Changing a nanobody against a bacterial nuclear transport factor 2 family protein

The target, which may be one domain of the full protein: MDPLARLTALADIANLVARRCRSLDAQDWDGYAACHTSDVVSWAIGSEQGVEEPTRGIEAVVAFLREQLAGATTVHHVHSPEISLTTDATARGTWAMEDRLWWTADGQERWLHGFGHYEETYEKHDGHWLIASRRLVRTRVDRG

The starting nanobody, the binder: EVQLVESGGGLVQAGGSLRLSCVASGITFRRSLMAWYRQPPGNERDWVATIGAGLTKYADSVKGRFTVSRDNAKNTLYLQMNSLEPEDTATYYCWDWWEDIWGQGTLVTVSS

Predicted complex (target, then binder):
């Protein structure tokens, strides 16, 4: 692959993932959906306690997230990516990530601070990179 | 203030059925990601089933026999257990991912 084309793809994927995080925290579900393939596979919870079955399809992913995050404030930050192109139109990425969530339960503020990695795949469709799969691998979750 | 309380355990013959309940209080029971786990006597706690918005999943050992469901109006999670086997003998716990809390458990004993 041409070196300039490689660098451009890496930059585009980084912008894509940043846009997904910002769309998620804004609860901009149209913007969030636009970051993903229609048949995306997502392991969104990253449960420390057991095996998680993925949610398949962007409409189901959005419905799940909209319900789980209703009334919550969220901050998702990603950093330190390791991105590799597998073909001209496919790529993989591992991102360090933290999330912070706040919500109210029975009149009390509750919070969560999670740490881990996103393990993702990307596909290029009509000149645009999209997220095709996403797994949250948690290393620690603090709650209060 | 935040609590999960399981009930519905008991002694049942192999091939029988039980329905467990888990009543949640002190949380907004709107879309919690919740699960059932079980701890057989002298063993570690094993995952049984998970329920979230539009999503259910089962351990292979219970697939087709157990059904997880919930009633949001009653803040209650259910586990319908059919075709029970002696290997299903365990204390059953419900768990909430958001609050990371467990109930005290309800004992299920399946006799041959």

The site spans the target's helical residues Glu48, Gln49, Phe64, Glu67 and Gln68, loop residues including Ile45 and Gly50 to Thr55, and strand residues Leu101, Trp103, Arg110, Leu112 and Arg143. Numbering is sequential along each chain and follows no antibody scheme. Every structure and outcome here comes from computation, and no affinity has been measured. Each round makes one or more swaps in the baseline, the best binder so far.

Round 1 tries A53L in CDR2, and predicted affinity decreases. The binder's Ala53 rests against target Phe64 and Glu67, whereas the leucine variant cannot be placed reliably on the target. There may be too little room beside this helix for a larger side chain.

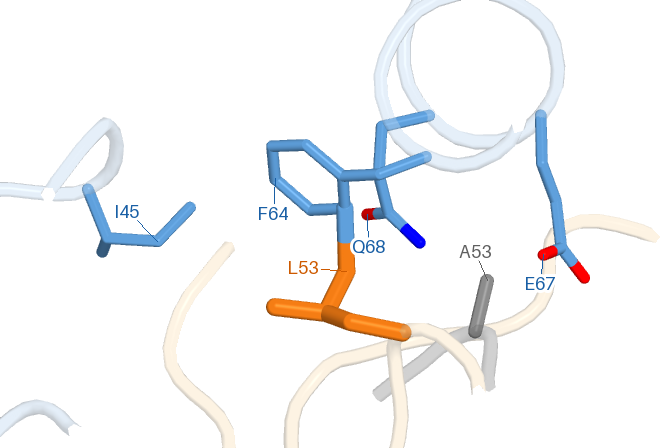
A53L beside target Ile45, Phe64, Glu67 and Gln68, with the old side chain in gray, the new one in orange and the target's residues in blue. In every panel, a dashed line is a polar contact in that particular model; only those that persist from model to model count as bonds in the text.

Round 2 brings W95H/W98L/D100Y into CDR3, for a predicted loss. The binder's Trp95 has no consistent contact, but its Trp98 hydrogen-bonds to target Gln68 and lies against Leu69, Leu101 and Trp103, and its Asp100 forms a salt bridge with target Arg143. Leucine cannot make that hydrogen bond, and tyrosine lacks the charge. The variant's position is uncertain, and no single swap can be blamed.

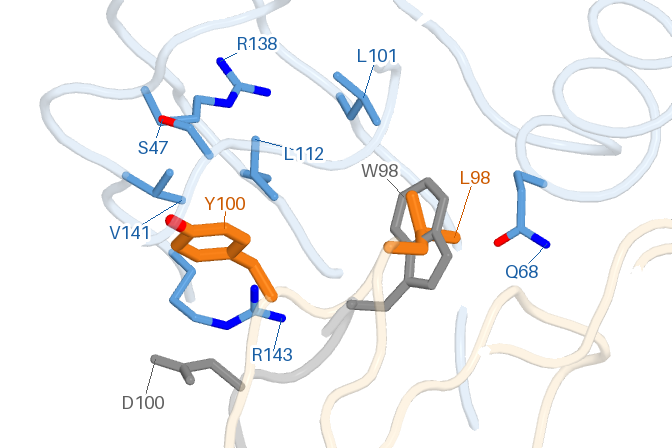
W98L and D100Y with target Gln68, Leu101, Leu112 and Arg143.

In round 3, G26K in CDR1 is expected to give a weaker binder. The binder's Gly26 only grazes target Ala105 and Asp106, and the lysine variant has no dependable bound model. Such faint contacts do not explain the result, though the loop may need glycine's backbone freedom.

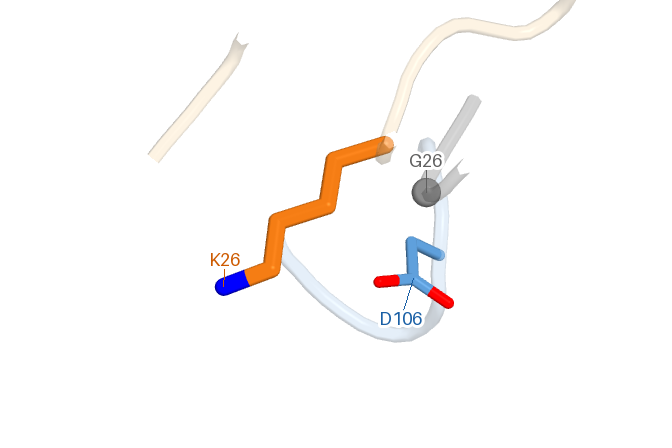
G26K near target Asp106.

Round 4 tries A53G, and predicted affinity increases greatly. Where alanine leaned on target Phe64 and Glu67, the binder's Gly53 makes a backbone hydrogen bond to Glu67, as does its neighbor Gly54. Binder Arg31 and Ser32 gain hydrogen bonds with target Gln68, while binder Arg30 loses its bond to target Ala70 and binder Leu33 leaves target Ile45. Removing the methyl group probably lets the loop settle against the helix, which also fits the leucine result. A53G enters the baseline.

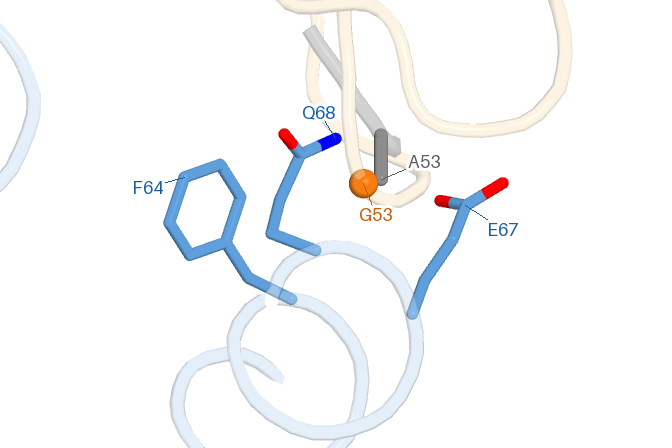
A53G beside target Phe64, Glu67 and Gln68.

With G26Q/S32Q/E99Q in round 5, predicted binding is weaker. Binder position 26 remains at the fringe, by target Asp106. In CDR1, the binder's Gln32 only brushes target Gln68, where serine made a backbone hydrogen bond. In CDR3, the neutral Gln99 reduces a salt bridge with target Arg110 to a hydrogen bond. Either change could matter, as could binder Trp98 slipping off target Leu69.

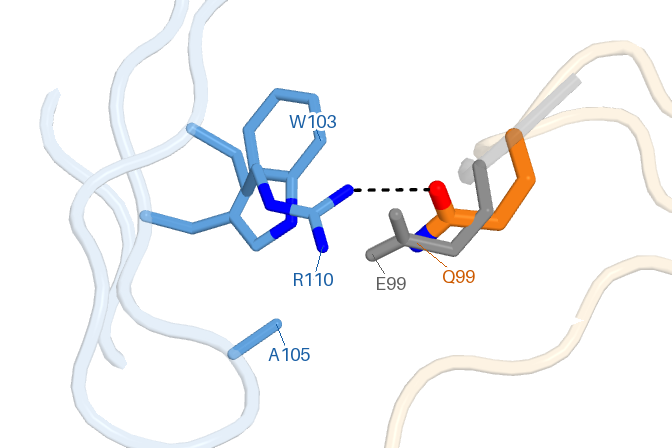
E99Q with target Trp103, Ala105 and Arg110.

Round 6 combines G54V/W97Y/W98M, and the result is a large predicted loss. The binder shifts on the target, although its Val54 keeps the backbone bond to target Glu67. Binder Tyr97 lies against target Ile45, giving up the tryptophan's contacts with Glu48, Leu112 and Arg143. Binder Met98 retains target Trp103 and a backbone bond to Arg143, but loses Gln68, Leu69 and Leu101. A flexible methionine may be a poor substitute for a broad ring, but the swaps cannot be judged separately here.

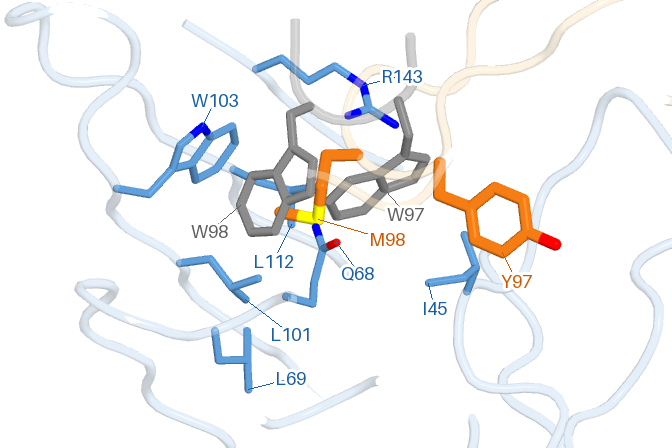
W98M and W97Y among target Ile45, Gln68, Leu101, Trp103, Leu112 and Arg143.

Round 7 makes R31N/S32Y/E99W, and the variant is expected to be a much weaker binder. In the baseline, binder Arg31 and Ser32 hydrogen-bond with target Gln68, and binder Glu99 pairs with target Arg110. The variant's placement is unresolved. Tyrosine might crowd the helix, and tryptophan cannot supply the lost negative charge, but neither idea is tested alone.

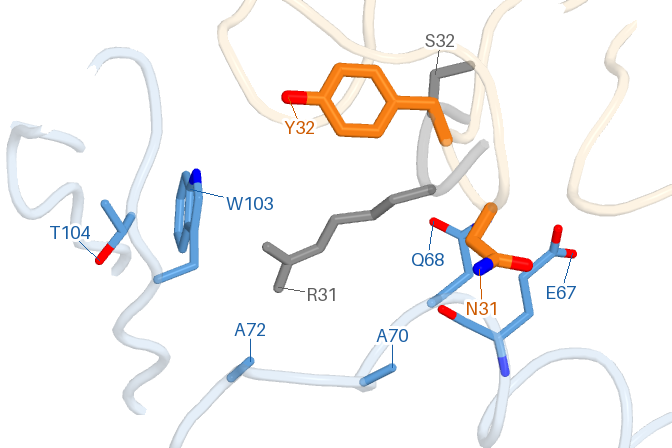
R31N and S32Y, laid onto the earlier design's pose, near target Glu67, Gln68, Ala70 and Trp103.

For L55S/K57R/Y58N in round 8, all in CDR2, predicted affinity decreases. The binder's Leu55 covers target Thr55 and Phe64, and its Tyr58 makes a backbone hydrogen bond to target Glu53. Neither serine nor asparagine holds a lasting contact. Binder Arg57 stays against target Glu53 but drops lysine's hydrogen bonds to Glu53 and Thr55 and its contact with Val51. The loop seems to loosen as a whole, perhaps partly because serine offers Phe64 so little nonpolar surface.

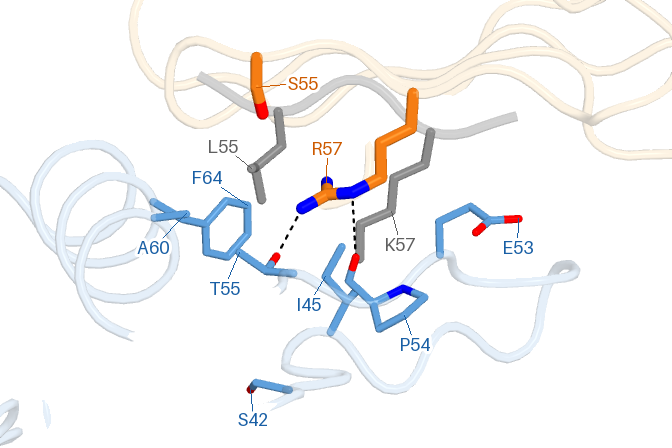
K57R and L55S with target Glu53, Pro54, Thr55 and Phe64.

Round 9 tests G52A in CDR2, and predicted binding is weaker. The binder's Gly52 skims target Phe64 and Gln68, while alanine skims only Phe64. Elsewhere, binder Gly54 loses its backbone bond to target Glu67, and the framework's Tyr37 loses its bond to target Gln49. The added methyl group probably nudges the loop out of its close fit.

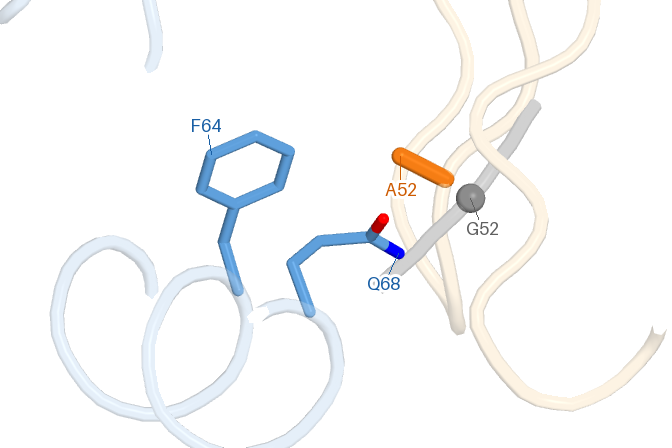
G52A next to target Phe64 and Gln68.

Round 10 tries W97Y alone, and predicted affinity increases. Like tryptophan, the binder's Tyr97 lies against target Leu112 and makes a backbone hydrogen bond to Arg143. The hydrogen bond to target Glu48 disappears, and binder Trp98 sits less closely against target Gln68. These contacts do not explain the gain, though the smaller ring may fit more easily. W97Y is kept, a reminder that a swap from a losing combination can help on its own.

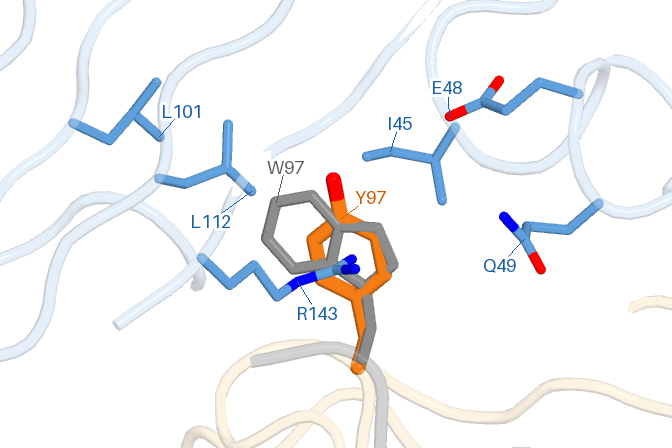
W97Y with target Ile45, Glu48, Gln49, Leu112 and Arg143.

In round 11, L33I/L55I/E99D gives a large predicted loss. The binder's Leu33 in CDR1 and Leu55 in CDR2 both touch target Phe64, and its Glu99 reaches target Arg110. No trustworthy bound arrangement emerges for the variant. The swaps look conservative, but isoleucine branches closer to the backbone and aspartate is shorter, so shape or reach may be at fault.

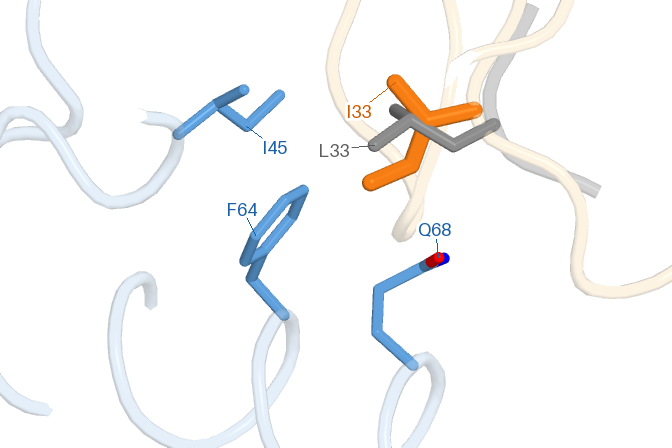
L33I near target Ile45, Phe64 and Gln68.

Round 12 makes K57L, which is expected to give a stronger binder. The binder's Leu57 still rests on target Glu53 but cannot keep lysine's hydrogen bond to Thr55. The framework's Trp47 gains contact with target Glu52, while binder Ser32 loses its backbone bond to target Gln68. Removing a positive charge beside a glutamate might seem costly, yet lysine made no salt bridge there, and a compact nonpolar side chain may sit better on this loop. K57L joins the baseline.

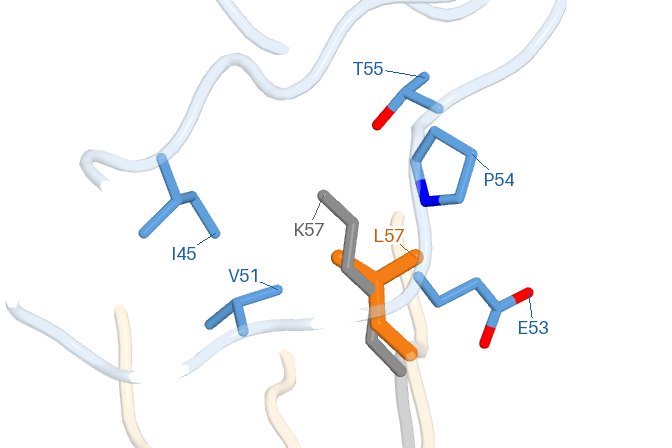
K57L with target Val51, Glu53, Pro54 and Thr55.

With W98V in round 13, predicted affinity decreases sharply. The binder's Trp98 hydrogen-bonds to target Gln68 while lying against Leu101 and Trp103. Valine has neither the ring's breadth nor its hydrogen-bond donor, and the variant's position on the target is uncertain. This single swap isolates the importance of Trp98, which rounds 2 and 6 could only suggest.

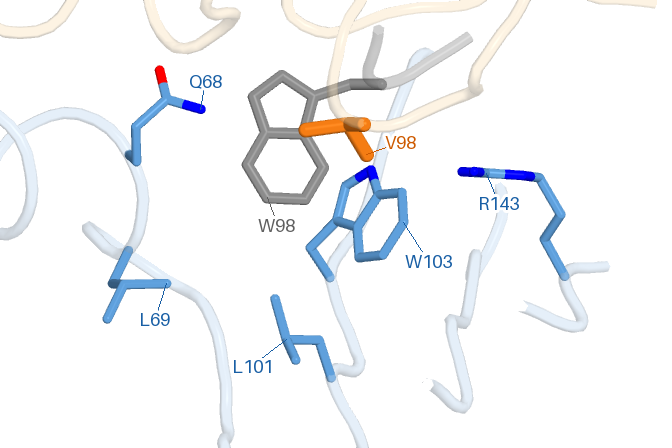
W98V among target Gln68, Leu69, Leu101, Trp103 and Arg143.

Round 14 introduces R31T/Y58F/D100E, for a predicted gain. Binder Arg31 bonded to the backbone of target Gln68, whereas Thr31 bonds to Gln68 through its own backbone and leans on target Glu67. Binder Phe58 keeps the backbone bond to target Glu53, which needs no hydroxyl, and binder Glu100 preserves the salt bridge with target Arg143. The framework's Lys63 now meets target Glu53, and its Asp60 no longer sits close to the like-charged target Glu52. Relief of that repulsion may help, but the credit cannot be divided. All three swaps are carried forward.

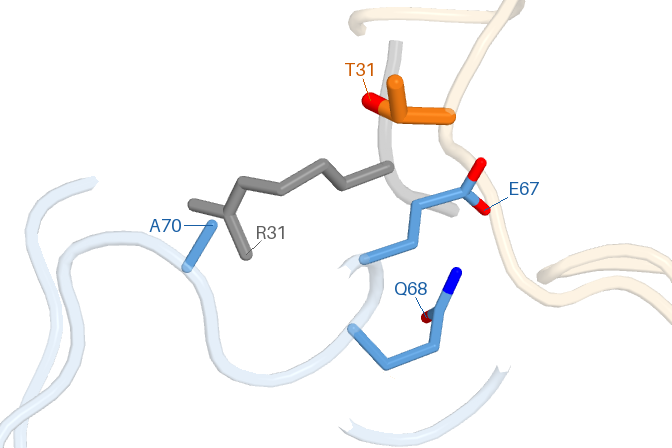
R31T beside target Glu67, Gln68 and Ala70.

Round 15 tries T50S in CDR2, and predicted binding is much weaker. The binder's Thr50 has only glancing contact with target Ile45 and Val51, yet the serine variant cannot be positioned reliably. The contacts do not account for so large an effect. Threonine's methyl group may support the nanobody's own structure.

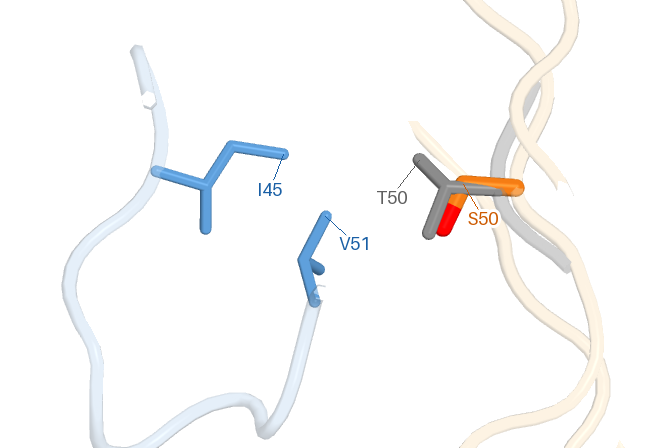
T50S, laid onto the earlier design's pose, near target Ile45 and Val51.

In round 16, Y97N produces a large predicted loss. The binder's Tyr97 now lies against target Gln49 and Arg143 and keeps its backbone bond to Arg143, while the asparagine variant has no dependable bound model. Since tryptophan and tyrosine both fit here, the position probably needs an aromatic surface that a small amide cannot provide.

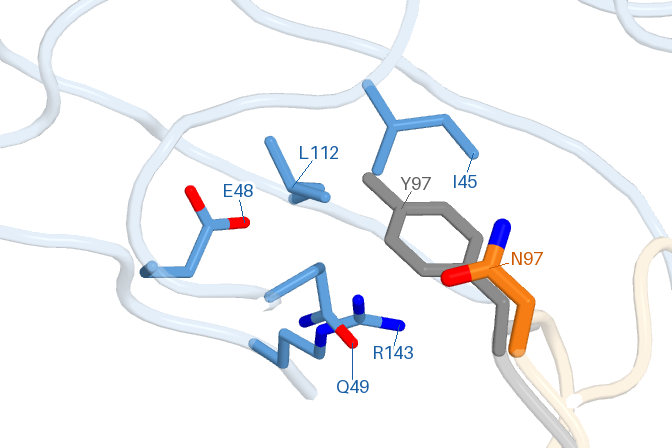
Y97N, laid onto the earlier design's pose, with target Gln49, Leu112 and Arg143.

The best design overall comes from round 14 and carries R31T/A53G/K57L/Y58F/W97Y/D100E. Its interface is modelled with confidence, and it is expected to be a much stronger binder than the starting nanobody.

Its sequence: EVQLVESGGGLVQAGGSLRLSCVASGITFRTSLMAWYRQPPGNERDWVATIGGGLTLFADSVKGRFTVSRDNAKNTLYLQMNSLEPEDTATYYCWDYWEEIWGQGTLVTVSS

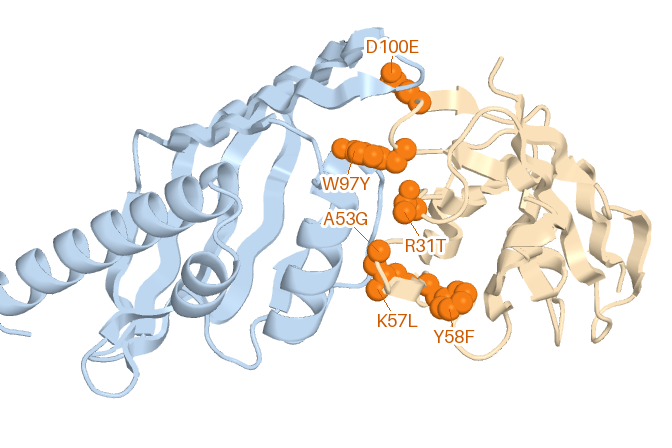
The whole final complex, with the target in pale blue, the binder in pale orange and the side chains that differ from the start as orange spheres.

Against this target, the predictions favor a binder whose CDR2 backbone lies close to the helix bearing Phe64, Glu67 and Gln68. That means glycine at binder positions 52 and 53, where even alanine does worse. In CDR3, they favor tryptophan at 98 to span target Gln68, Leu101 and Trp103, and an aromatic residue at 97, preferably tyrosine, against target Gln49 and Arg143. Leucine at binder position 57 suits the loop around target Glu53.

The evidence is less direct for positions changed only in combination. The best model has glutamates at binder positions 99 and 100 facing target Arg110 and Arg143, leucines at 33 and 55 against target Phe64, threonine at 31 by target Glu67, and phenylalanine at 58 bonding through its backbone to target Glu53. The predictions argue against adding bulk at binder positions 52 and 53, putting small side chains at 97 or 98, and assuming that Gly26 and Thr50 are free to change because they make so little contact.